Substitutions in a minibinder against an actinomycete polyketide cyclase family protein

The starting design was a 70-residue minibinder that laid two helices and their connecting loop against a mostly helical, arginine-rich surface. Its target was an Actinomycetes protein of the polyketide cyclase / dehydrase and lipid transport family, possibly a single domain. All binding outcomes were computed from predicted structures, and nothing was measured.

Target sequence: MCEARGVTSIQVADDTFVAAAPEAAREALGDQSQWRRWWPDLTLTVVEDRGPAGIRWTVAGPVDGTMEIWCEPVLDGFVLHYFMHGEPTGRLPRRERALYDELAEMNRNRRVAGKVMAFEVKRRLERGRAAGDPAVAAEAETGGARG

Starting binder sequence: MRDVTFDSPQEEEDFEELLRVLEQAKGHIPGYPLDEAEAIARHVLESEAEFEGLEVRPEHIDALVEELRQ

Structure prediction before any mutation:
């Protein structure tokens, strides 16, 4: 019997450049109180904590599946890669067009949630708001910022 | 929402798509100060427009972001 083909109904893949040190990203992304704020409708279970390279979770809620953040160091910053793969848990329309439209809306919702998280992290870290490094110490040159 | 104009049915359809994006973004940014919420919403709208290849103008984005004001 053939099993699933590895394609999920919900698929998010996005990246965001953050002009800040990877160490700051580790602390911001590891704060579990922030996870509840970014994804209030999901139950997250850590599958792998890769330290500065990122975190992988299983997710449960309106979508069951996996979610991952991977931080790739580049230049004087990093690329925050965000991935989510899963299946809807609620009722879905039986008609093909309505099903397609519903899945498209659900995918957009998960993409938007990821973009909100990523941009908040980007704004916070590029403005020197990382814990333990207040604005007083922010005269160091950062990519693109005047400082 | 202030009045917006469209140069084509495609622009109007794309604006309606971004309105849906805005409503979804509003569900993910409760409790942010207004200036932060506007900055995040603008980024999300611009990013989604680029991702989907939507035909929208800066004034359309401005109108959507202004919807966050009560």
């Amino acid at each position: 019997m053939c099993e699933a083909r590895g394609v999920t109904s919900i698929q998010v893949a996005d990246d965001t450049f953050v002009a800040a040190a990877p160490e700051a990203a580790r602390e911001a992304l590891g704060d579990q109180s922030q996870w509840r704020r970014w994804w209030p409708d999901l139950t997250l279970t850590v599958v792998e904590d890769r330290g500065p390279a990122g975190i992988r979770w299983t997710v449960a809620g309106p979508v069951d599946g996996t979610m991952e953040i991977w931080c790739e160091p580049v230049l004087d910053g990093f690329v925050l890669h965000y991935f989510m793969h899963g299946e809807p848990t609620g009722r879905l329309p039986r008609r093909e067009r309505a099903l397609y439209d519903e899945l498209a809306e659900m995918n957009r919702n998960r993409r938007v949630a990821g973009k909100v998280m990523a941009f908040e992290v980007k704004r916070r870290l590029e403005r020197g708001r990382a814990a333990g490094d207040p604005a007083v110490a922010a005269e160091a040159e950062t990519g693109g910022a005047r400082g | 929402m202030r009045d917006v104009t469209f140069d084509s049915p495609q622009e109007e359809e794309d604006f309606e798509e971004l309105l849906r994006v805005l409503e979804q973004a509003k569900g993910h940014i409760p409790g942010y100060p207004l200036d932060e919420a506007e900055a995040i919403a603008r980024h999300v709208l611009e990013s989604e427009a680029e991702f989907e290849g939507l035909e929208v103008r800066p004034e359309h984005i401005d109108a959507l972001v202004e919807e966050l004001r009560q």

On binder helix 1, Glu17 formed a salt bridge with target Arg108, while Val21 and Gln24 rested against that arginine and Arg20 placed a like charge nearby. Binder His28 and Ile29 covered target Vall16's side of the site, and Tyr32 in the binder's loop hydrogen-bonded to target Arg37 and Glu120. On helix 2, binder Ile40, His43 and Val44 met a hydrophobic patch formed by target Val112, Val116 and Phe119. Salt bridges flanked it, joining binder Glu36 to target Arg123 and binder Glu48 and Glu52 to target Arg111. Below, residues belong to the binder unless identified as the target's.

The first candidate, Gln24→Lys with Phe51→Leu, left predicted affinity about the same. Lys24 added a salt bridge to target Glu105, and Leu51 lay against target Arg111 as phenylalanine had. Glu48 and Glu52 gained bridges to target Arg108, while Ser47 lost its hydrogen bond to target Lys115. The extra charge pairs brought no net advantage, and the starting design remained the incumbent, the best design so far.

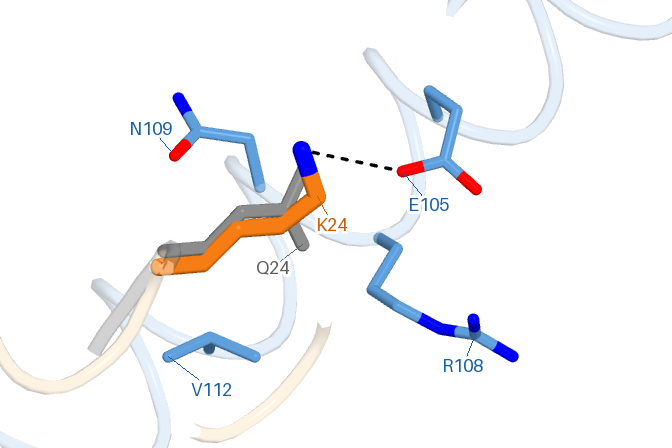
Gln24→Lys beside target Glu105, Arg108 and Asn109, with the old side chain gray, the new one orange and target residues blue. Only one of the repeated predictions is pictured each time, with dashes for its possible hydrogen bonds; the text follows the consensus of the predictions, so the two can differ.

Gln24→Arg with Ile29→Tyr was expected to reduce affinity. Arg24 paired with target Glu105 and hydrogen-bonded to target Asn109, but gave up the glutamine's packing against target Arg108. Tyr29 still met target Val116, and the Ser47 hydrogen bond again disappeared. The new polar contacts may not have compensated for altered packing, though neither substitution was isolated.

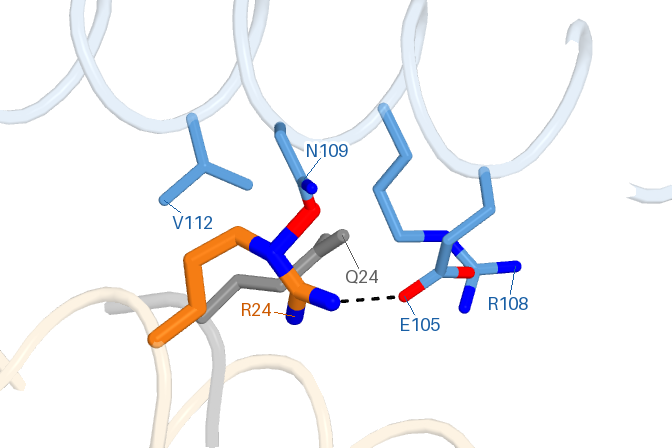
Gln24→Arg near target Glu105, Arg108 and Asn109.

His43→Val with Glu48→Trp was predicted to destabilize the complex severely. In the incumbent, His43 lay against target Phe119, and Glu48 bridged to target Arg111 while touching target Val112 and Lys115. The candidate could not be placed reliably, so the loss of that acid and the shortening of residue 43 were only possible explanations.

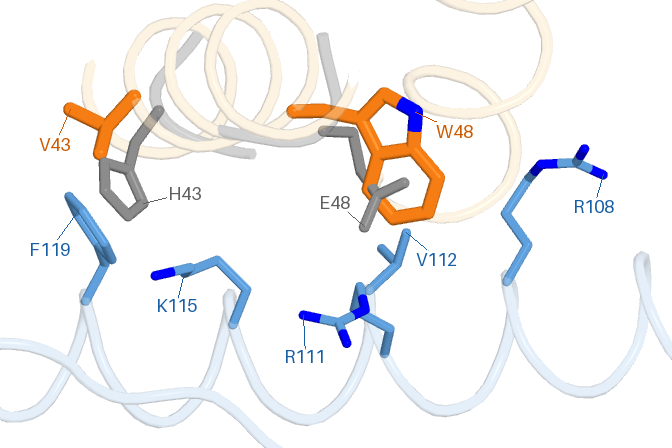
Glu48→Trp and His43→Val with target Arg111, Val112, Lys115 and Phe119.

With Glu17→Gln, His28→Val and Glu48→Arg, predicted affinity fell sharply. No dependable pose emerged. The substitutions removed the acidic partners of target Arg108 and Arg111 at positions 17 and 48, along with the ring that had covered target Ala113 and Val116. A positive charge facing this basic surface plausibly added repulsion.

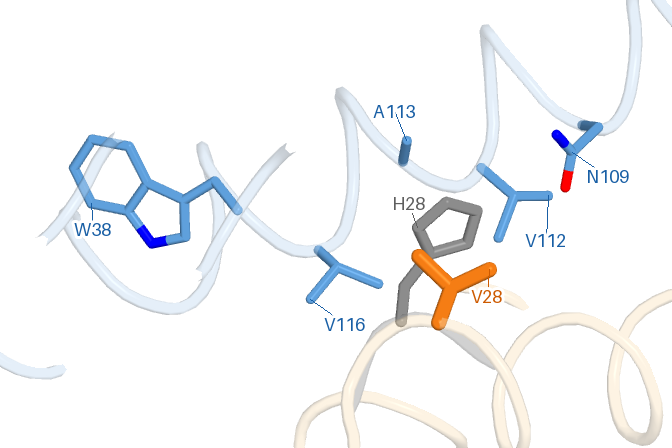
His28→Val, laid onto the incumbent's pose, with target Trp38, Ala113 and Val116.

The predicted effect of Gln24→Arg with Glu48→Tyr was strongly negative. The binding geometry was again uncertain. Because Arg24 had been compatible with a defined interface earlier, suspicion fell mainly on Tyr48, which could not reproduce the glutamate's salt bridge to target Arg111.

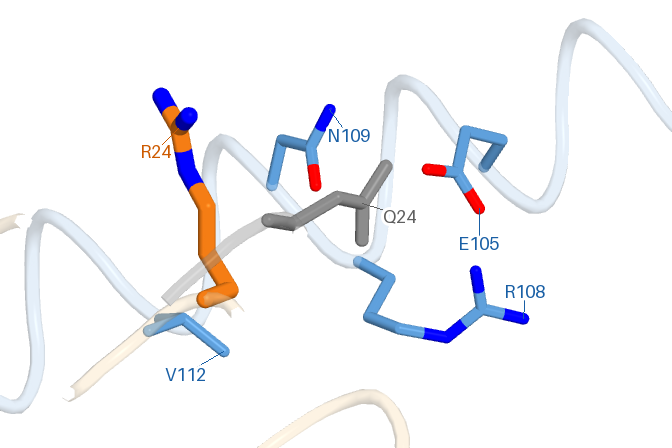
Gln24→Arg with target Glu105, Arg108, Asn109 and Val112.

Combining Glu17→Lys, Ala25→Met and Phe51→Asn lowered predicted affinity. Met25 settled against target Val112, which alanine had only grazed. However, Lys17 lost the bridge to target Arg108, and Asn51 left target Arg111, merely brushing target Asp14 and Lys115. These losses apparently outweighed any benefit from the new hydrophobic contact.

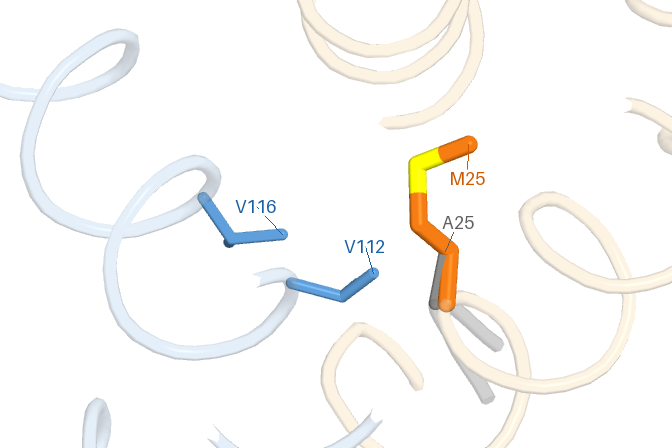
Ala25→Met beside target Val112 and Val116.

Tyr32→Glu with Asp35→Glu was expected to enhance affinity, and this candidate became the incumbent. Glu32 gave up the tyrosine's hydrogen bonds and packing with target Arg37 and Glu120, and residue 35 had no persistent target contact in either form. Only Glu48 gained anything, by packing against target Arg111. The contacts did not readily explain the improvement, although a more negative binder might suit this positive surface.

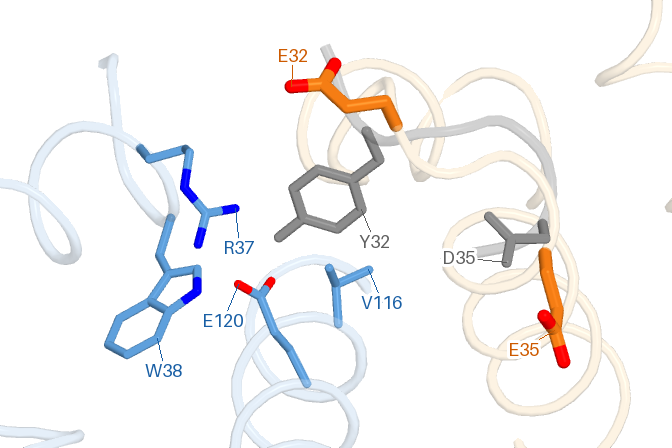
Tyr32→Glu and Asp35→Glu with target Arg37, Trp38, Val116 and Glu120.

His28→Tyr with Phe51→Tyr was predicted to stabilize the complex, and both were carried forward. In the incumbent, His28 had hydrogen-bonded to the backbone of target Trp38. Tyr28 bonded instead to target Asn109, kept the contacts with target Ala113 and Val116, and extended its packing to target Pro40 and Asn109. Tyr51 stayed against target Arg111, while Ser47 lost its hydrogen bond. The broader reach of Tyr28 was a plausible source of the gain, but it was not tested alone.

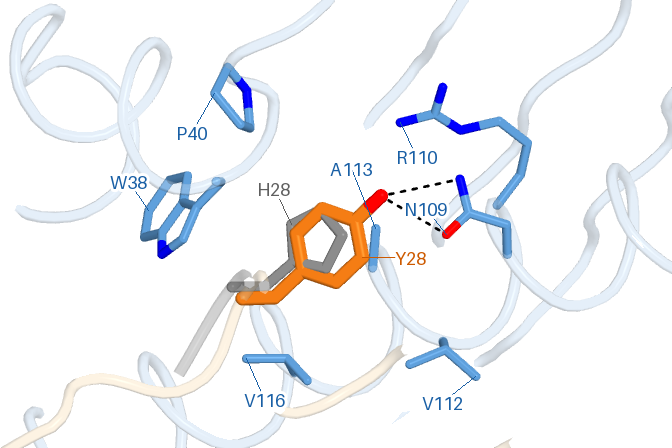
His28→Tyr among target Trp38, Pro40, Asn109, Ala113 and Val116.

Tyr28→Ser with Ile40→His produced a large fall in predicted affinity. Ser28 replaced the ring's extensive packing with only a backbone hydrogen bond to target Arg37. His40 kept the isoleucine's neighbors and bonded to the backbone of target Val116. Elsewhere, Val21 and Gln24 gained contact with target Val112, while Glu36 and Ala39 stopped packing against target Arg123. Polar groups seemed poor replacements for nonpolar bulk here.

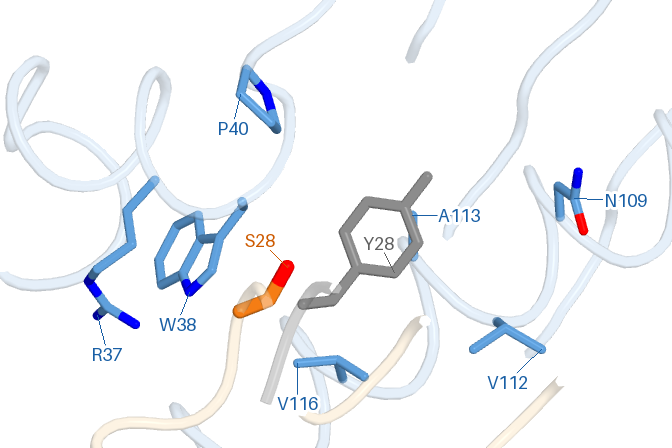
Tyr28→Ser with target Arg37, Pro40, Asn109, Ala113 and Val116.

Arg20→Trp with His43→Ile was expected to reduce affinity greatly. Trp20 removed the like charge near target Arg108 but hardly engaged the surface. Ile43 retained the histidine's contacts with target Lys115 and Phe119, yet Ile40 lost the target phenylalanine and Val44 the target lysine. Looser packing along helix 2 may have been responsible, despite a new bridge from Glu52 to target Arg108.

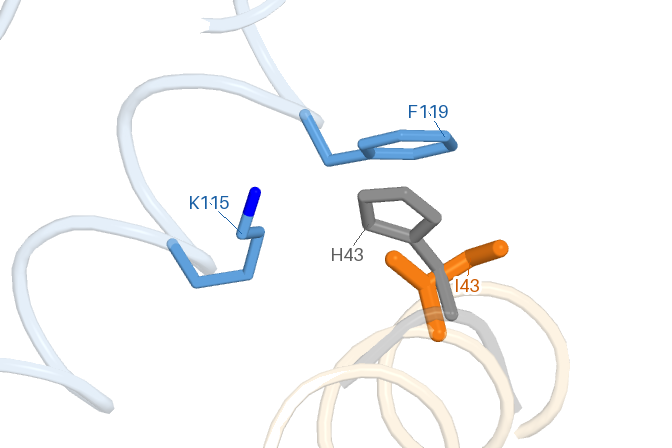
His43→Ile beside target Lys115 and Phe119.

For Glu17→Gln with Glu36→Ala, the predicted effect was roughly neutral, and the incumbent was retained. Gln17 lost the salt bridge to target Arg108, and Ala36 lost those to target Arg123 and Arg127, each keeping only a glancing contact. These outlying charge pairs therefore appeared dispensable, perhaps because water competes well for exposed charges.

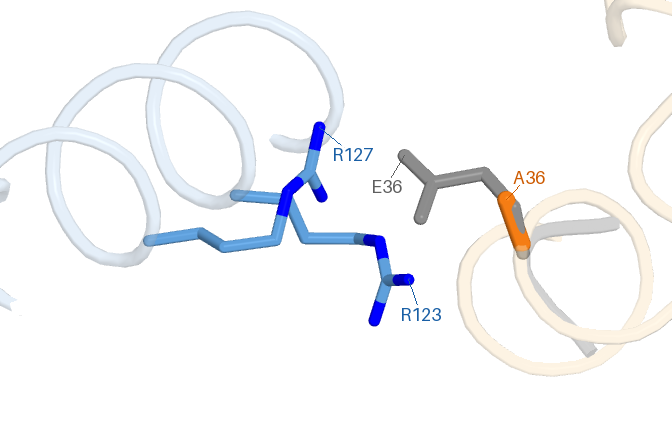
Glu36→Ala near target Arg123 and Arg127.

Ser47→His with Tyr51→Ala was predicted to destabilize the complex greatly. The binder adopted a different pose, in which residue 47 left target Lys115 to touch target Val116 and hydrogen-bond to target Glu120. Ala51 made no lasting contact, whereas tyrosine had lain against target Arg111. Added bulk at 47, the missing ring at 51, or both could have unsettled the original arrangement.

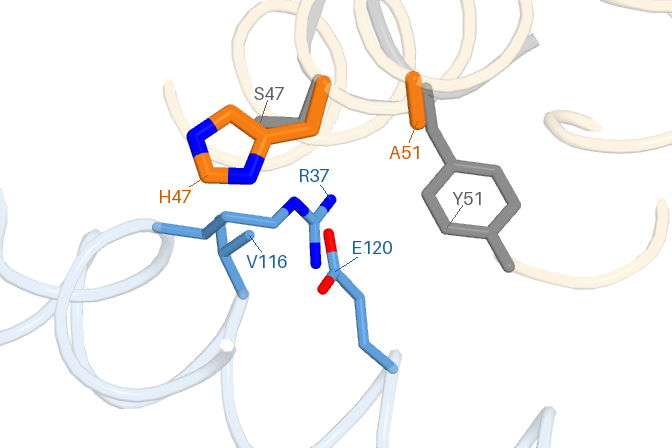
Ser47→His and Tyr51→Ala, with the old binder laid onto the candidate's pose, near target Arg37, Val116 and Glu120.

With Glu17→Ser, Arg20→Lys and Gln24→Met, predicted affinity rose, giving a new incumbent. Ser17 exchanged the salt bridge to target Arg108 for side-chain and backbone hydrogen bonds, and Lys20 only skimmed that arginine, possibly easing repulsion. Met24 traded the glutamine's hydrogen bonds for wider packing across target Glu105, Arg108, Asn109 and Val112, a role suited to its flexible, nonpolar chain. Glu48 and Glu52 also gained bridges to target Arg108. The credit could not be divided among the substitutions.

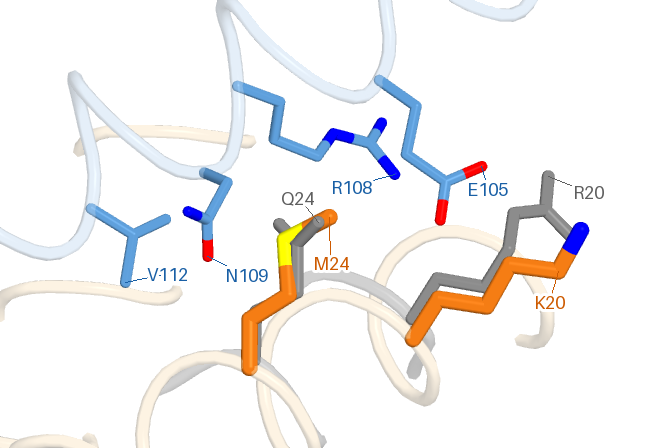
Gln24→Met and Arg20→Lys with target Glu105, Arg108, Asn109 and Val112.

Gly27→Leu with Ile29→Val had a negative predicted effect. Leu27 made only marginal contact with target Val116 where glycine had made none, and the shorter Val29 no longer reached that residue. Tyr28 also lost its hold on target Pro40 and Asn109, suggesting that changes around the end of helix 1 had displaced the ring.

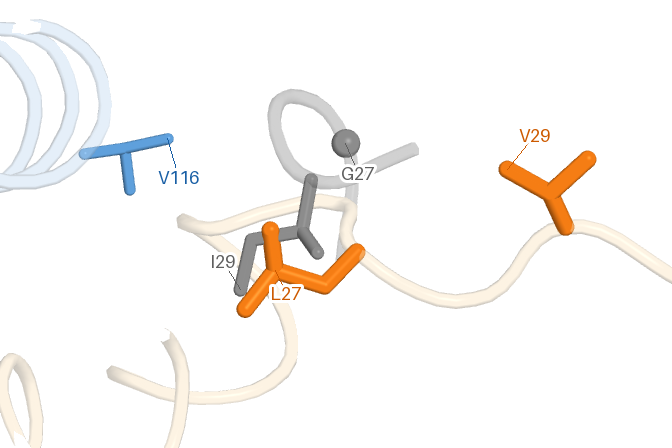
Gly27→Leu and Ile29→Val near target Val116, with the old binder laid onto the candidate's pose.

Met24→Arg with Glu48→Tyr was expected to reduce affinity drastically. No trustworthy pose was available to inspect. The candidate lacked both the methionine's broad packing and the glutamate that had bridged target Arg108 and Arg111, and its more positive charge probably suited those arginines poorly.

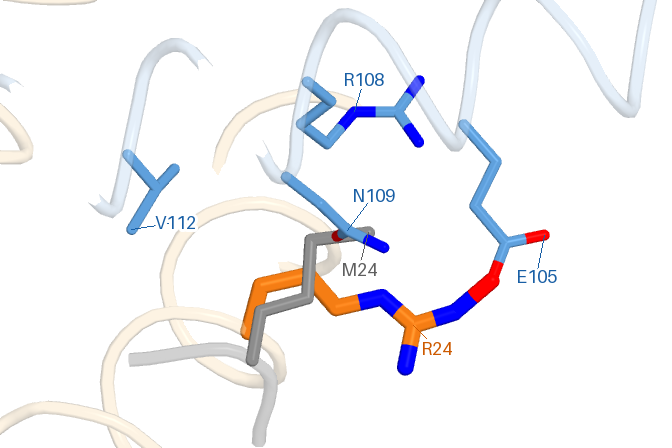
Met24→Arg with target Glu105, Arg108, Asn109 and Val112.

After Glu36→Ile and Glu48→Asn, predicted affinity fell steeply. Both substitutions removed acids that had paired with target arginines, and the binder's placement was unresolved. Since Glu36 had earlier been replaced without evident cost, the change at 48 was the likelier cause, although isoleucine could have carried its own penalty.

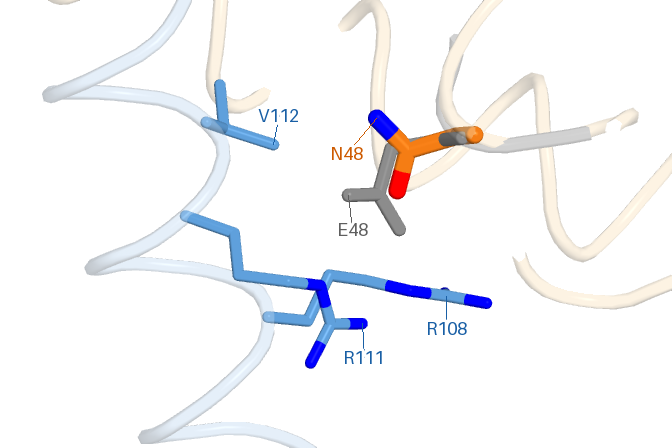
Glu48→Asn, laid onto the incumbent's pose, with target Arg108, Arg111 and Val112.

Ile29→Thr with Glu48→Asp was predicted to destabilize the complex strongly. Asp48 preserved the bridges to target Arg108 and Arg111, but Thr29 only grazed target Arg37 and Val116, losing the isoleucine's packing on the latter. Met24 lost contact with target Glu105 and Arg108, Tyr28 stopped packing against target Asn109, and Glu32 approached the like charge of target Glu120. The shorter acid or the smaller, more polar loop residue may have shifted the binder, so intact salt bridges were not enough.

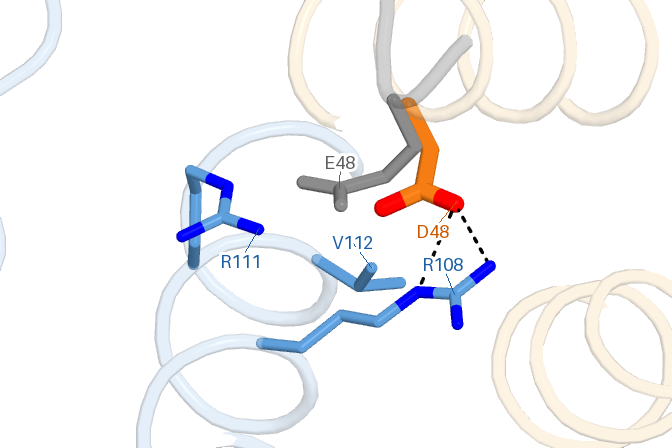
Glu48→Asp beside target Arg108, Arg111 and Val112.

The predicted effect of Met24→Glu with Tyr28→Phe was large and negative. Neither new residue maintained contact with the target, although both predecessors had packed widely. Ser17 and Glu48 lost their polar links to target Arg108, and Ile40 parted from target Glu120. A charge at a packing position, loss of the hydroxyl that bonded to target Asn109, or both may have loosened helix 1.

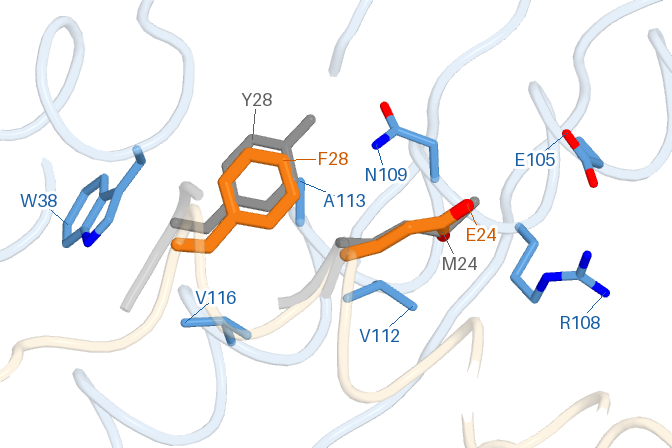
Tyr28→Phe and Met24→Glu with target Glu105, Arg108, Asn109, Ala113 and Val116.

The best design overall carried Glu17→Ser, Arg20→Lys, Gln24→Met, His28→Tyr, Tyr32→Glu, Asp35→Glu and Phe51→Tyr. Its predicted affinity was far above that of the starting design, and its interface was modelled with confidence.

Final binder sequence: MRDVTFDSPQEEEDFESLLKVLEMAKGYIPGEPLEEAEAIARHVLESEAEYEGLEVRPEHIDALVEELRQ

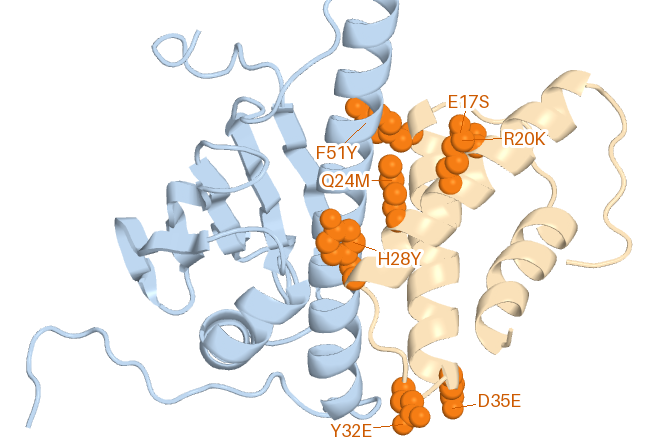
The whole final complex, with the target pale blue, the binder pale orange and side chains that differ from the start as orange spheres.

Taken together, the predictions favored a binder that covered target Val112, Ala113, Val116 and Phe119 with nonpolar or aromatic side chains and offered acids to target Arg108 and Arg111. Helix 1 and the loop did best with a small hydrogen-bonding residue at 17, a flexible nonpolar chain at 24, a tyrosine at 28 that could both pack and bond to target Asn109, and isoleucine at 29. Helix 2 did best with Ile40, His43 and Val44 over the hydrophobic patch, a small residue at 47, glutamates at 48 and 52, and an aromatic ring at 51 against target Arg111. Salt bridges from 17 and 36 appeared optional.

The predictions most consistently disfavored replacing Glu48, as every candidate that did so fared far worse, even with aspartate. They also went against candidates that shrank residue 28 or removed its hydroxyl, replaced Ile29, put a branched aliphatic residue at 43, or placed arginine or glutamate at 24. Because substitutions always came in groups, these preferences remained inferences, but new polar contacts were generally a poor exchange for the packing at the center of the site.